Q: One glutamate on a target helix meets both CDR1 and CDR2 of the starting nanobody. It belongs to nucleoside 2-deoxyribosyltransferase from Alphaproteobacteria, possibly represented here by a single domain.

The target sequence is: MTANKPPARTLMMLDQEAFQNAATAAGLQFKVFLAGPYIESTGKKPGRGAKNKAKRLRYALYHRLSDFGWVVTMGEYKNLINAANPLLGARNNAASAELLHAKHSTDAIVMLPSSPGSFLELGAFSLHADVCLKMLIIIDKKHEADDPNYLNTGPIPAAQKKGAKVAFIDYDDHDQCWAIVEEFVIDQGHRVAENKLLAP

The starting nanobody is: QVQLVESGGGLVRPGGSLRLSCAASGSISGFSVSGWYRQAPGKQRELVARINRYGLIEYADSVKGRFTISRDNAKNAVYLQMNSLKPEDTAVYYCNAIKPEFKVESYWGQGTQVTVSS

What surrounds that glutamate?

A: With each chain numbered sequentially, not by an antibody scheme, it is the target's Glu183. Its helix also carries Asp175, Gln176, Ala179, Ile180, Glu182, Ile186, Asp187 and His190. Nearby, the binder's CDR3 lies along a target strand at Val166. All structures and binding changes here are computed, not measured in the lab.

Q: How does Arg50Met, in CDR2, change binding?

A: It is predicted to erode binding severely, so the parent sequence, meaning the best design so far, stays. Arg50 forms a salt bridge with the target's Glu182 and rests against Ala179, despite the like charge of nearby Arg64. With methionine, no reliable bound arrangement emerges. This acidic helix probably suits a positive side chain.

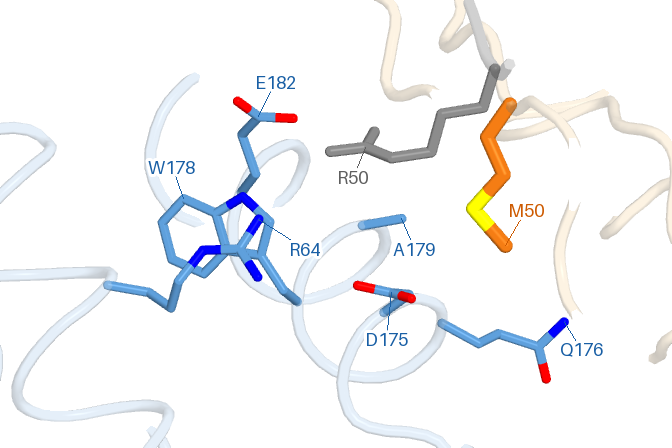
Arg50Met near the target's Arg64, Ala179 and Glu182, with the old side chain gray, the new one orange and target residues blue. Throughout, dashed lines are the polar contacts of just the one model drawn; a bond that most other predictions lack is treated as absent in the text.

Q: Does Val33Leu, in CDR1, reduce binding?

A: Yes, the model expects a reduction. Both side chains touch the target's Ala179, but the binder's Tyr37 loses contact with target Asp175, and its Arg53 loses a backbone hydrogen bond to Glu183. Some other contacts form, yet the longer leucine may be nudging the surfaces out of fit.

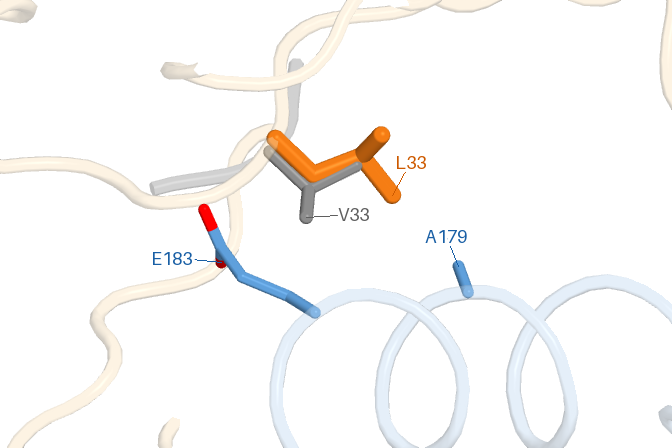
Val33Leu beside the target's Ala179 and Glu183.

Q: Which binds more tightly, the CDR2 variant Tyr54Met or the parent sequence?

A: The parent sequence, by prediction. Tyr54 lies across the target's Glu183, Ile186, Asp187 and His190, and hydrogen-bonds to Asp187. Methionine keeps only Ile186 and His190, apparently giving up the ring's broad coverage with little in return.

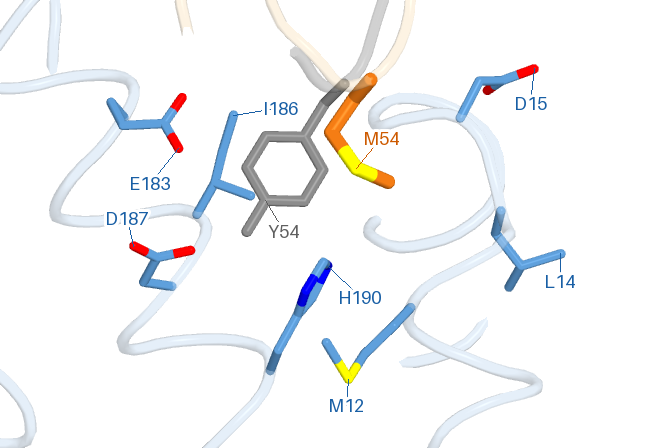
Tyr54Met among the target's Glu183, Ile186, Asp187 and His190.

Q: Should Asn96Tyr, in CDR3, go into affinity maturation?

A: No; it is predicted to undermine binding. Asn96 hydrogen-bonds to the target's Gln176, whereas tyrosine finds no lasting partner. The binder's Lys103 also loses its salt bridge to target Glu144. The ring seems a poor substitute for a compact amide.

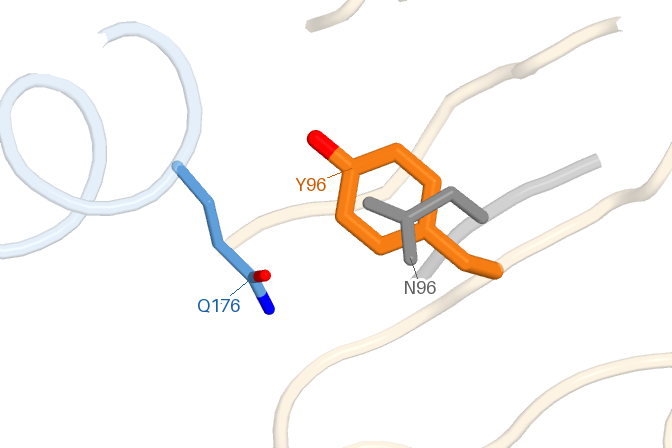
Asn96Tyr next to the target's Gln176.

Q: What does Leu56Met, in CDR2, do to binding?

A: It leaves predicted binding about as is, and the parent sequence stays. Leucine touches the target's Gln16 and Phe68, while methionine keeps only Gln16. The Phe68 contact therefore appears dispensable.

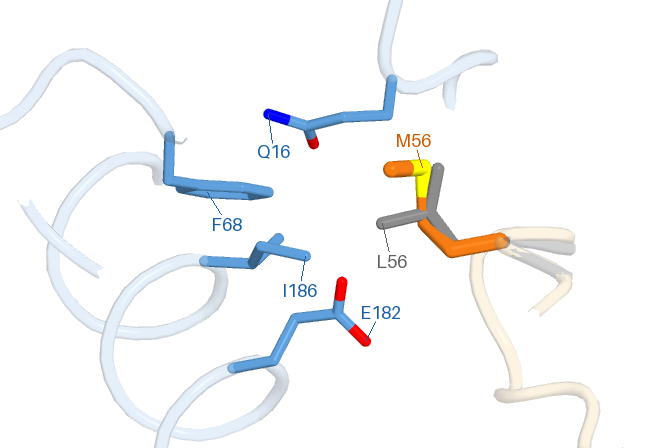
Leu56Met near the target's Gln16 and Phe68.

Q: Does Pro100Val, in CDR3, reduce binding?

A: No, it increases predicted binding, and the variant becomes the parent sequence. Proline only grazes the target's Lys165; valine settles against both Lys165 and Glu183, perhaps helped by a less constrained backbone.

The effects spread. The binder's Tyr37 gains a hydrogen bond to target Gln176, and its Arg50 trades the Glu182 salt bridge for a hydrogen bond to the Asp175 backbone. The binder's Ser32 and Arg53 lose hydrogen bonds to Glu183, so the gain may reflect an overall reseating.

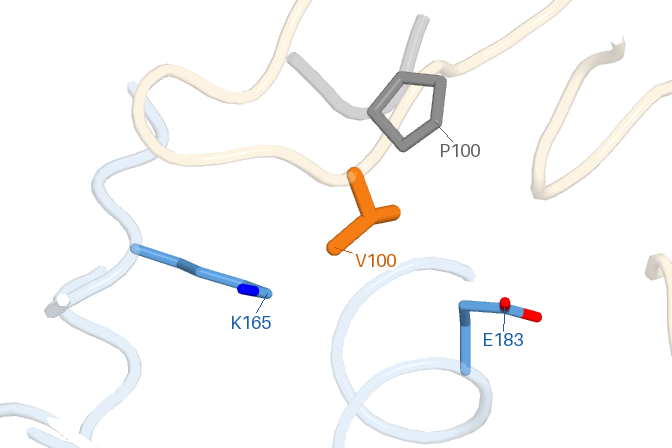
Pro100Val with the target's Lys165 and Glu183.

Q: With Val100 in place, which binds more tightly, an Arg50Met variant or the parent sequence?

A: The parent sequence, by a wide predicted margin. Methionine keeps contact with the target's Ala179 but cannot make arginine's hydrogen bond to the Asp175 backbone. This parent already lacks the Glu182 salt bridge, so arginine's value probably extends beyond that pairing, to its hydrogen bonding and charge generally.

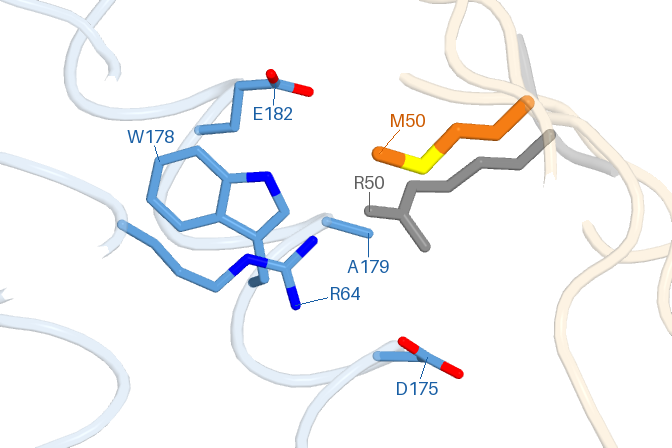
Arg50Met near the target's Asp175, Ala179 and Glu182.

Q: Should Ser106Tyr, in CDR3, be carried forward?

A: No; it seems to undermine binding badly in the model. Serine hydrogen-bonds to the target's Gln176. Tyrosine leans on Gln176 and Ile169 without that bond, while the binder's Val100 loses target Glu183 and its Phe102 loses a backbone hydrogen bond to Gln160. The added bulk may displace the loop.

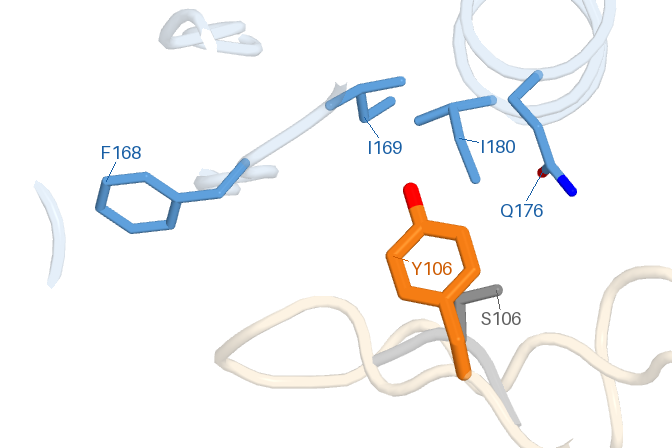
Ser106Tyr beside the target's Ile169 and Gln176.

Q: How does Ile98Tyr, also in CDR3, affect binding?

A: It sharply erodes predicted binding. Tyrosine keeps isoleucine's contact with the target's Ile180 and adds a hydrogen bond to Gln176. However, the binder's Asn96 loses its own bond to Gln176, and its Ser32 and Val100 no longer rest on target Glu183. The ring appears to gain contacts at its neighbors' expense.

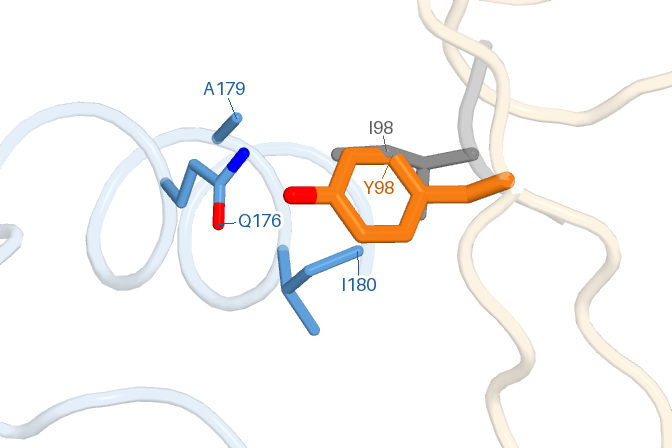
Ile98Tyr against the target's Gln176 and Ile180.

Q: Does Tyr54Arg reduce binding?

A: No, predicted binding holds, though with no gain to displace the parent sequence. Arginine keeps the target's Ile186, loses His190 and forms salt bridges with Glu183 and Asp187. Charge pairing plausibly makes up for the missing ring, which neutral methionine could not offer.

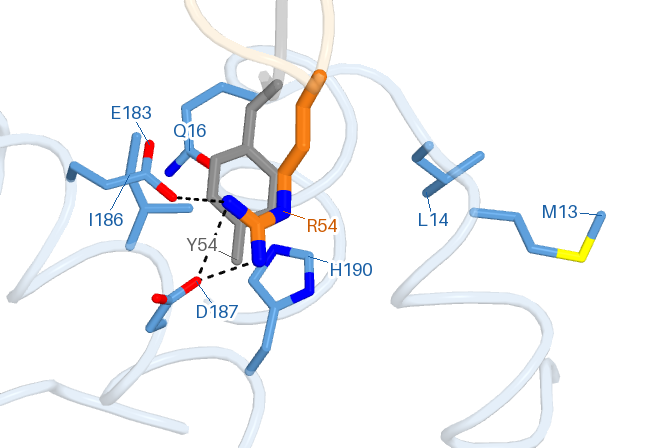
Tyr54Arg among the target's Glu183, Ile186, Asp187 and His190.

Q: Between the CDR2 variant Arg53Lys and the parent sequence, which binds more tightly?

A: The prediction favors the parent sequence. Lysine preserves arginine's salt bridges to the target's Glu183 and Asp187, so the direct contacts do not explain the drop. Elsewhere, hydrogen bonds shift and the binder's Val100 loses target Glu183, suggesting that arginine's shape matters along with its charge.

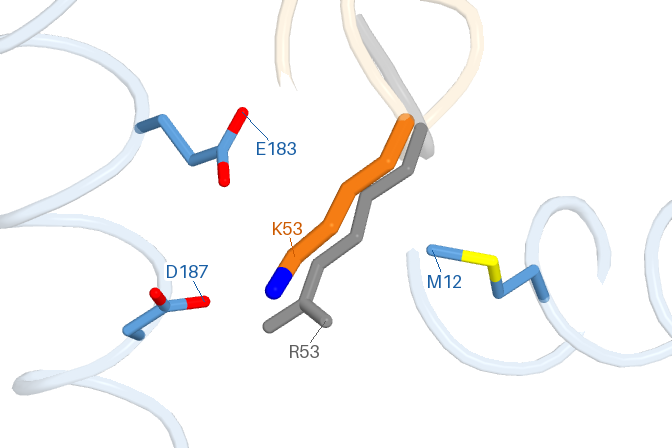
Arg53Lys facing the target's Glu183 and Asp187.

Q: Does Ile98Leu belong in affinity maturation?

A: No; it is expected to weaken binding. Both isomers touch the target's Ile180, but with leucine the binder's Val100 loses target Glu183 and its Phe102 loses the backbone bond to Gln160. Since tyrosine also disturbs its neighbors, isoleucine's particular shape may help seat CDR3.

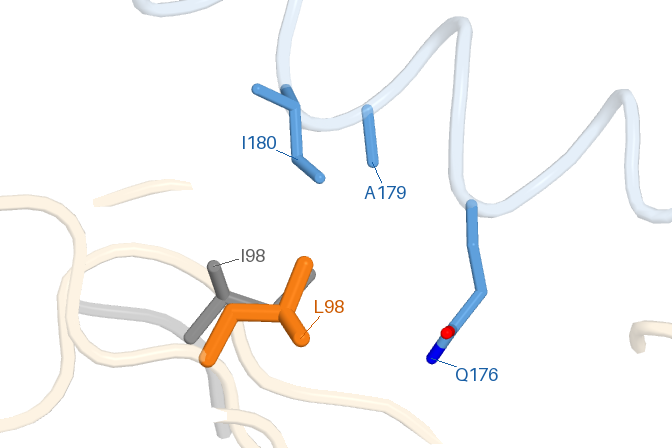
Ile98Leu beside the target's Ile180.

Q: What does Leu56Ile do to binding?

A: Computed binding is essentially unchanged, and leucine stays. In this parent sequence it touches the target's Gln16, Phe68 and Glu182; isoleucine touches Gln16 and Ile186. Together with the methionine trial, this suggests a position that accepts various medium-sized hydrophobic side chains.

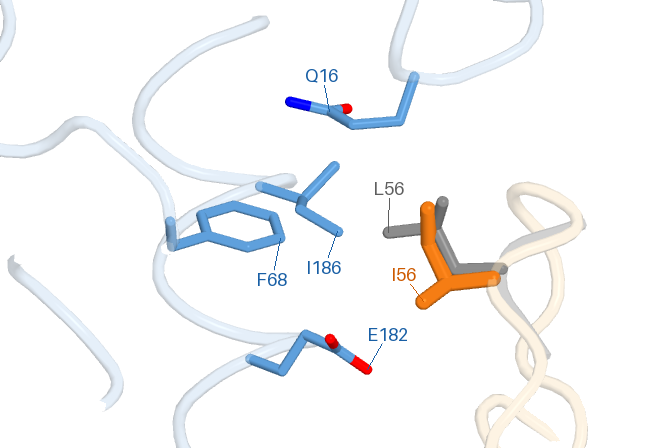
Leu56Ile among the target's Gln16, Phe68, Glu182 and Ile186.

Q: Does Val104Lys, in CDR3, reduce binding?

A: Yes, drastically, according to the prediction. Val104 makes a backbone-to-backbone hydrogen bond with the target's Val166 and nestles against Val166, Ala167 and Ile180. The lysine variant yields no trustworthy complex, so its contacts are unknown. A long, charged side chain is probably unwelcome in this nonpolar spot between strand and helix.

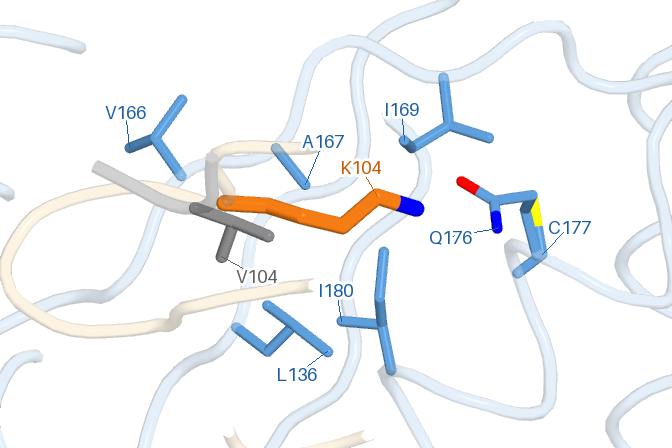
Val104Lys, laid onto the parent sequence's pose, near the target's Val166, Ala167 and Ile180.

Q: Which is the tighter binder, the CDR2 variant Asn52Tyr or the parent sequence?

A: The parent sequence is predicted to be far tighter. Asn52 only brushes the target's Glu182, Glu183 and Ile186, yet with tyrosine the model cannot place the binder with confidence. Such light contacts explain little, though there may simply be no room for a ring.

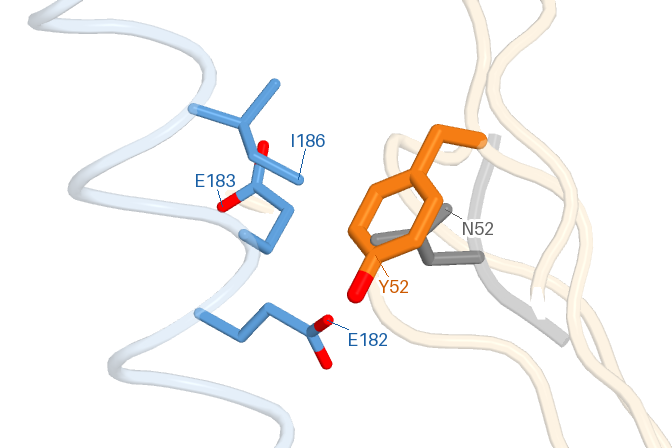
Asn52Tyr near the target's Glu182, Glu183 and Ile186.

Q: Should Asn96Val be taken forward?

A: No; it looks severely damaging to predicted binding. Valine is close to asparagine in size but has no side-chain group to hydrogen-bond with the target's Gln176, and no dependable binding mode emerges. Bulk alone is thus unlikely to be the difficulty at this position.

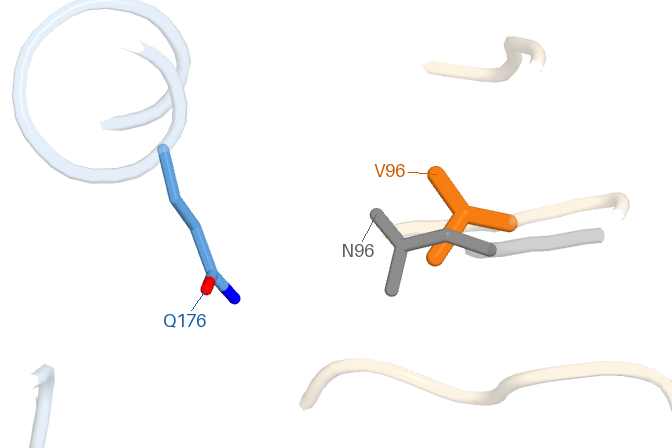
Asn96Val next to the target's Gln176.

Q: How does Tyr54Phe change binding?

A: It boosts predicted binding and becomes the parent sequence. Phenylalanine still covers the target's Glu183, Ile186, Asp187 and His190, while lacking the hydroxyl that bonded to Asp187. The ring's coverage therefore seems to be tyrosine's useful feature. The contacts do not show why losing the hydroxyl helps, although burying a polar group can cost more than its hydrogen bond repays.

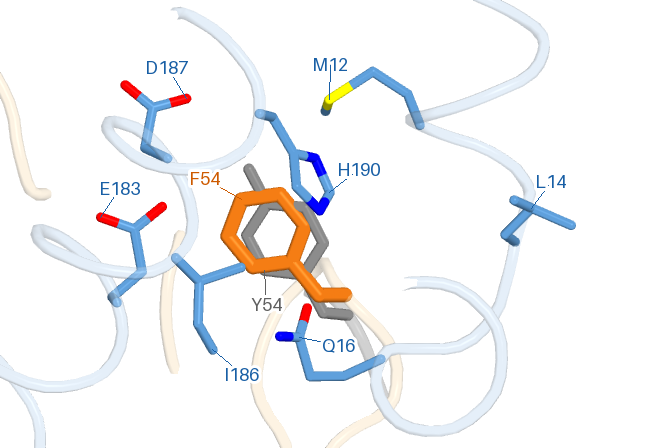
Tyr54Phe among the target's Glu183, Ile186, Asp187 and His190.

Q: Does Asn96Ser reduce binding?

A: Yes, predicted binding falls. Serine is polar but shorter, and only skims the target's Gln176 instead of hydrogen-bonding to it. The binder's Tyr37 also loses its hold on target Asp175 and Gln176. With tyrosine and valine faring poorly too, this position seems to need asparagine's combination of reach and polarity.

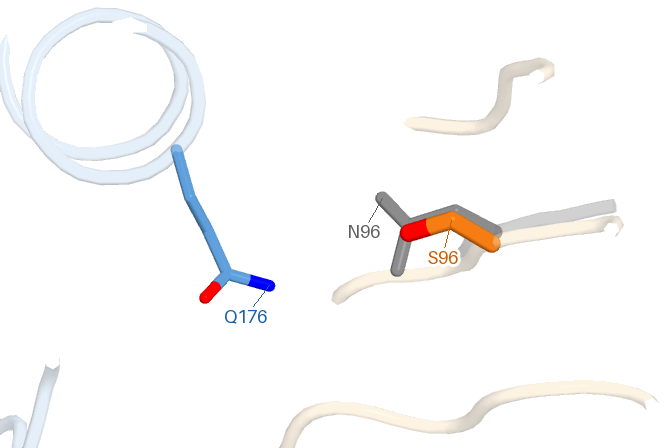
Asn96Ser next to the target's Gln176.

Q: Which design comes out best overall?

A: The one carrying Tyr54Phe + Pro100Val. It is predicted to bind far better than the starting nanobody, with a confidently modelled interface.

Its sequence is: QVQLVESGGGLVRPGGSLRLSCAASGSISGFSVSGWYRQAPGKQRELVARINRFGLIEYADSVKGRFTISRDNAKNAVYLQMNSLKPEDTAVYYCNAIKVEFKVESYWGQGTQVTVSS

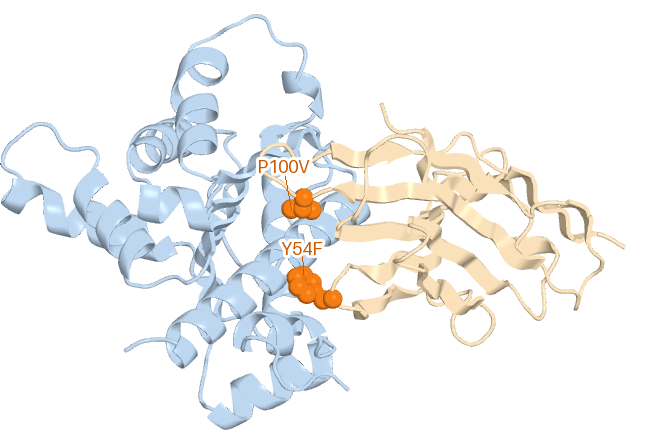
The whole final complex, with the target pale blue, the binder pale orange, and Phe54 and Val100 as orange spheres.

Q: What does this target want from a binder?

A: Along the target's acidic helix, the predictions favor arginine at binder position 50, near Glu182, and at 53, paired with Glu183 and Asp187. At binder position 54 they favor phenylalanine spread over Ile186 and His190, with tyrosine and arginine a step behind.

They also favor compact, branched hydrophobic side chains: the binder's Val33 against target Ala179, Ile98 against Ile180, Val100 against Glu183, and Val104 against Val166, Ala167 and Ile180, where its backbone pairs with the strand. The target's Gln176 calls for hydrogen-bond partners, supplied by the binder's Asn96, Ser106 and framework Tyr37. Binder position 56 accepts leucine, isoleucine or methionine.

In the binder, the predictions argue against tyrosine at 52, 96, 98 or 106, lysine at 104, methionine at 50 or 54, and valine or serine at 96. Even conservative swaps, to leucine at 33 or 98 or lysine at 53, lower predicted binding, so shape appears to matter here as well as chemical class.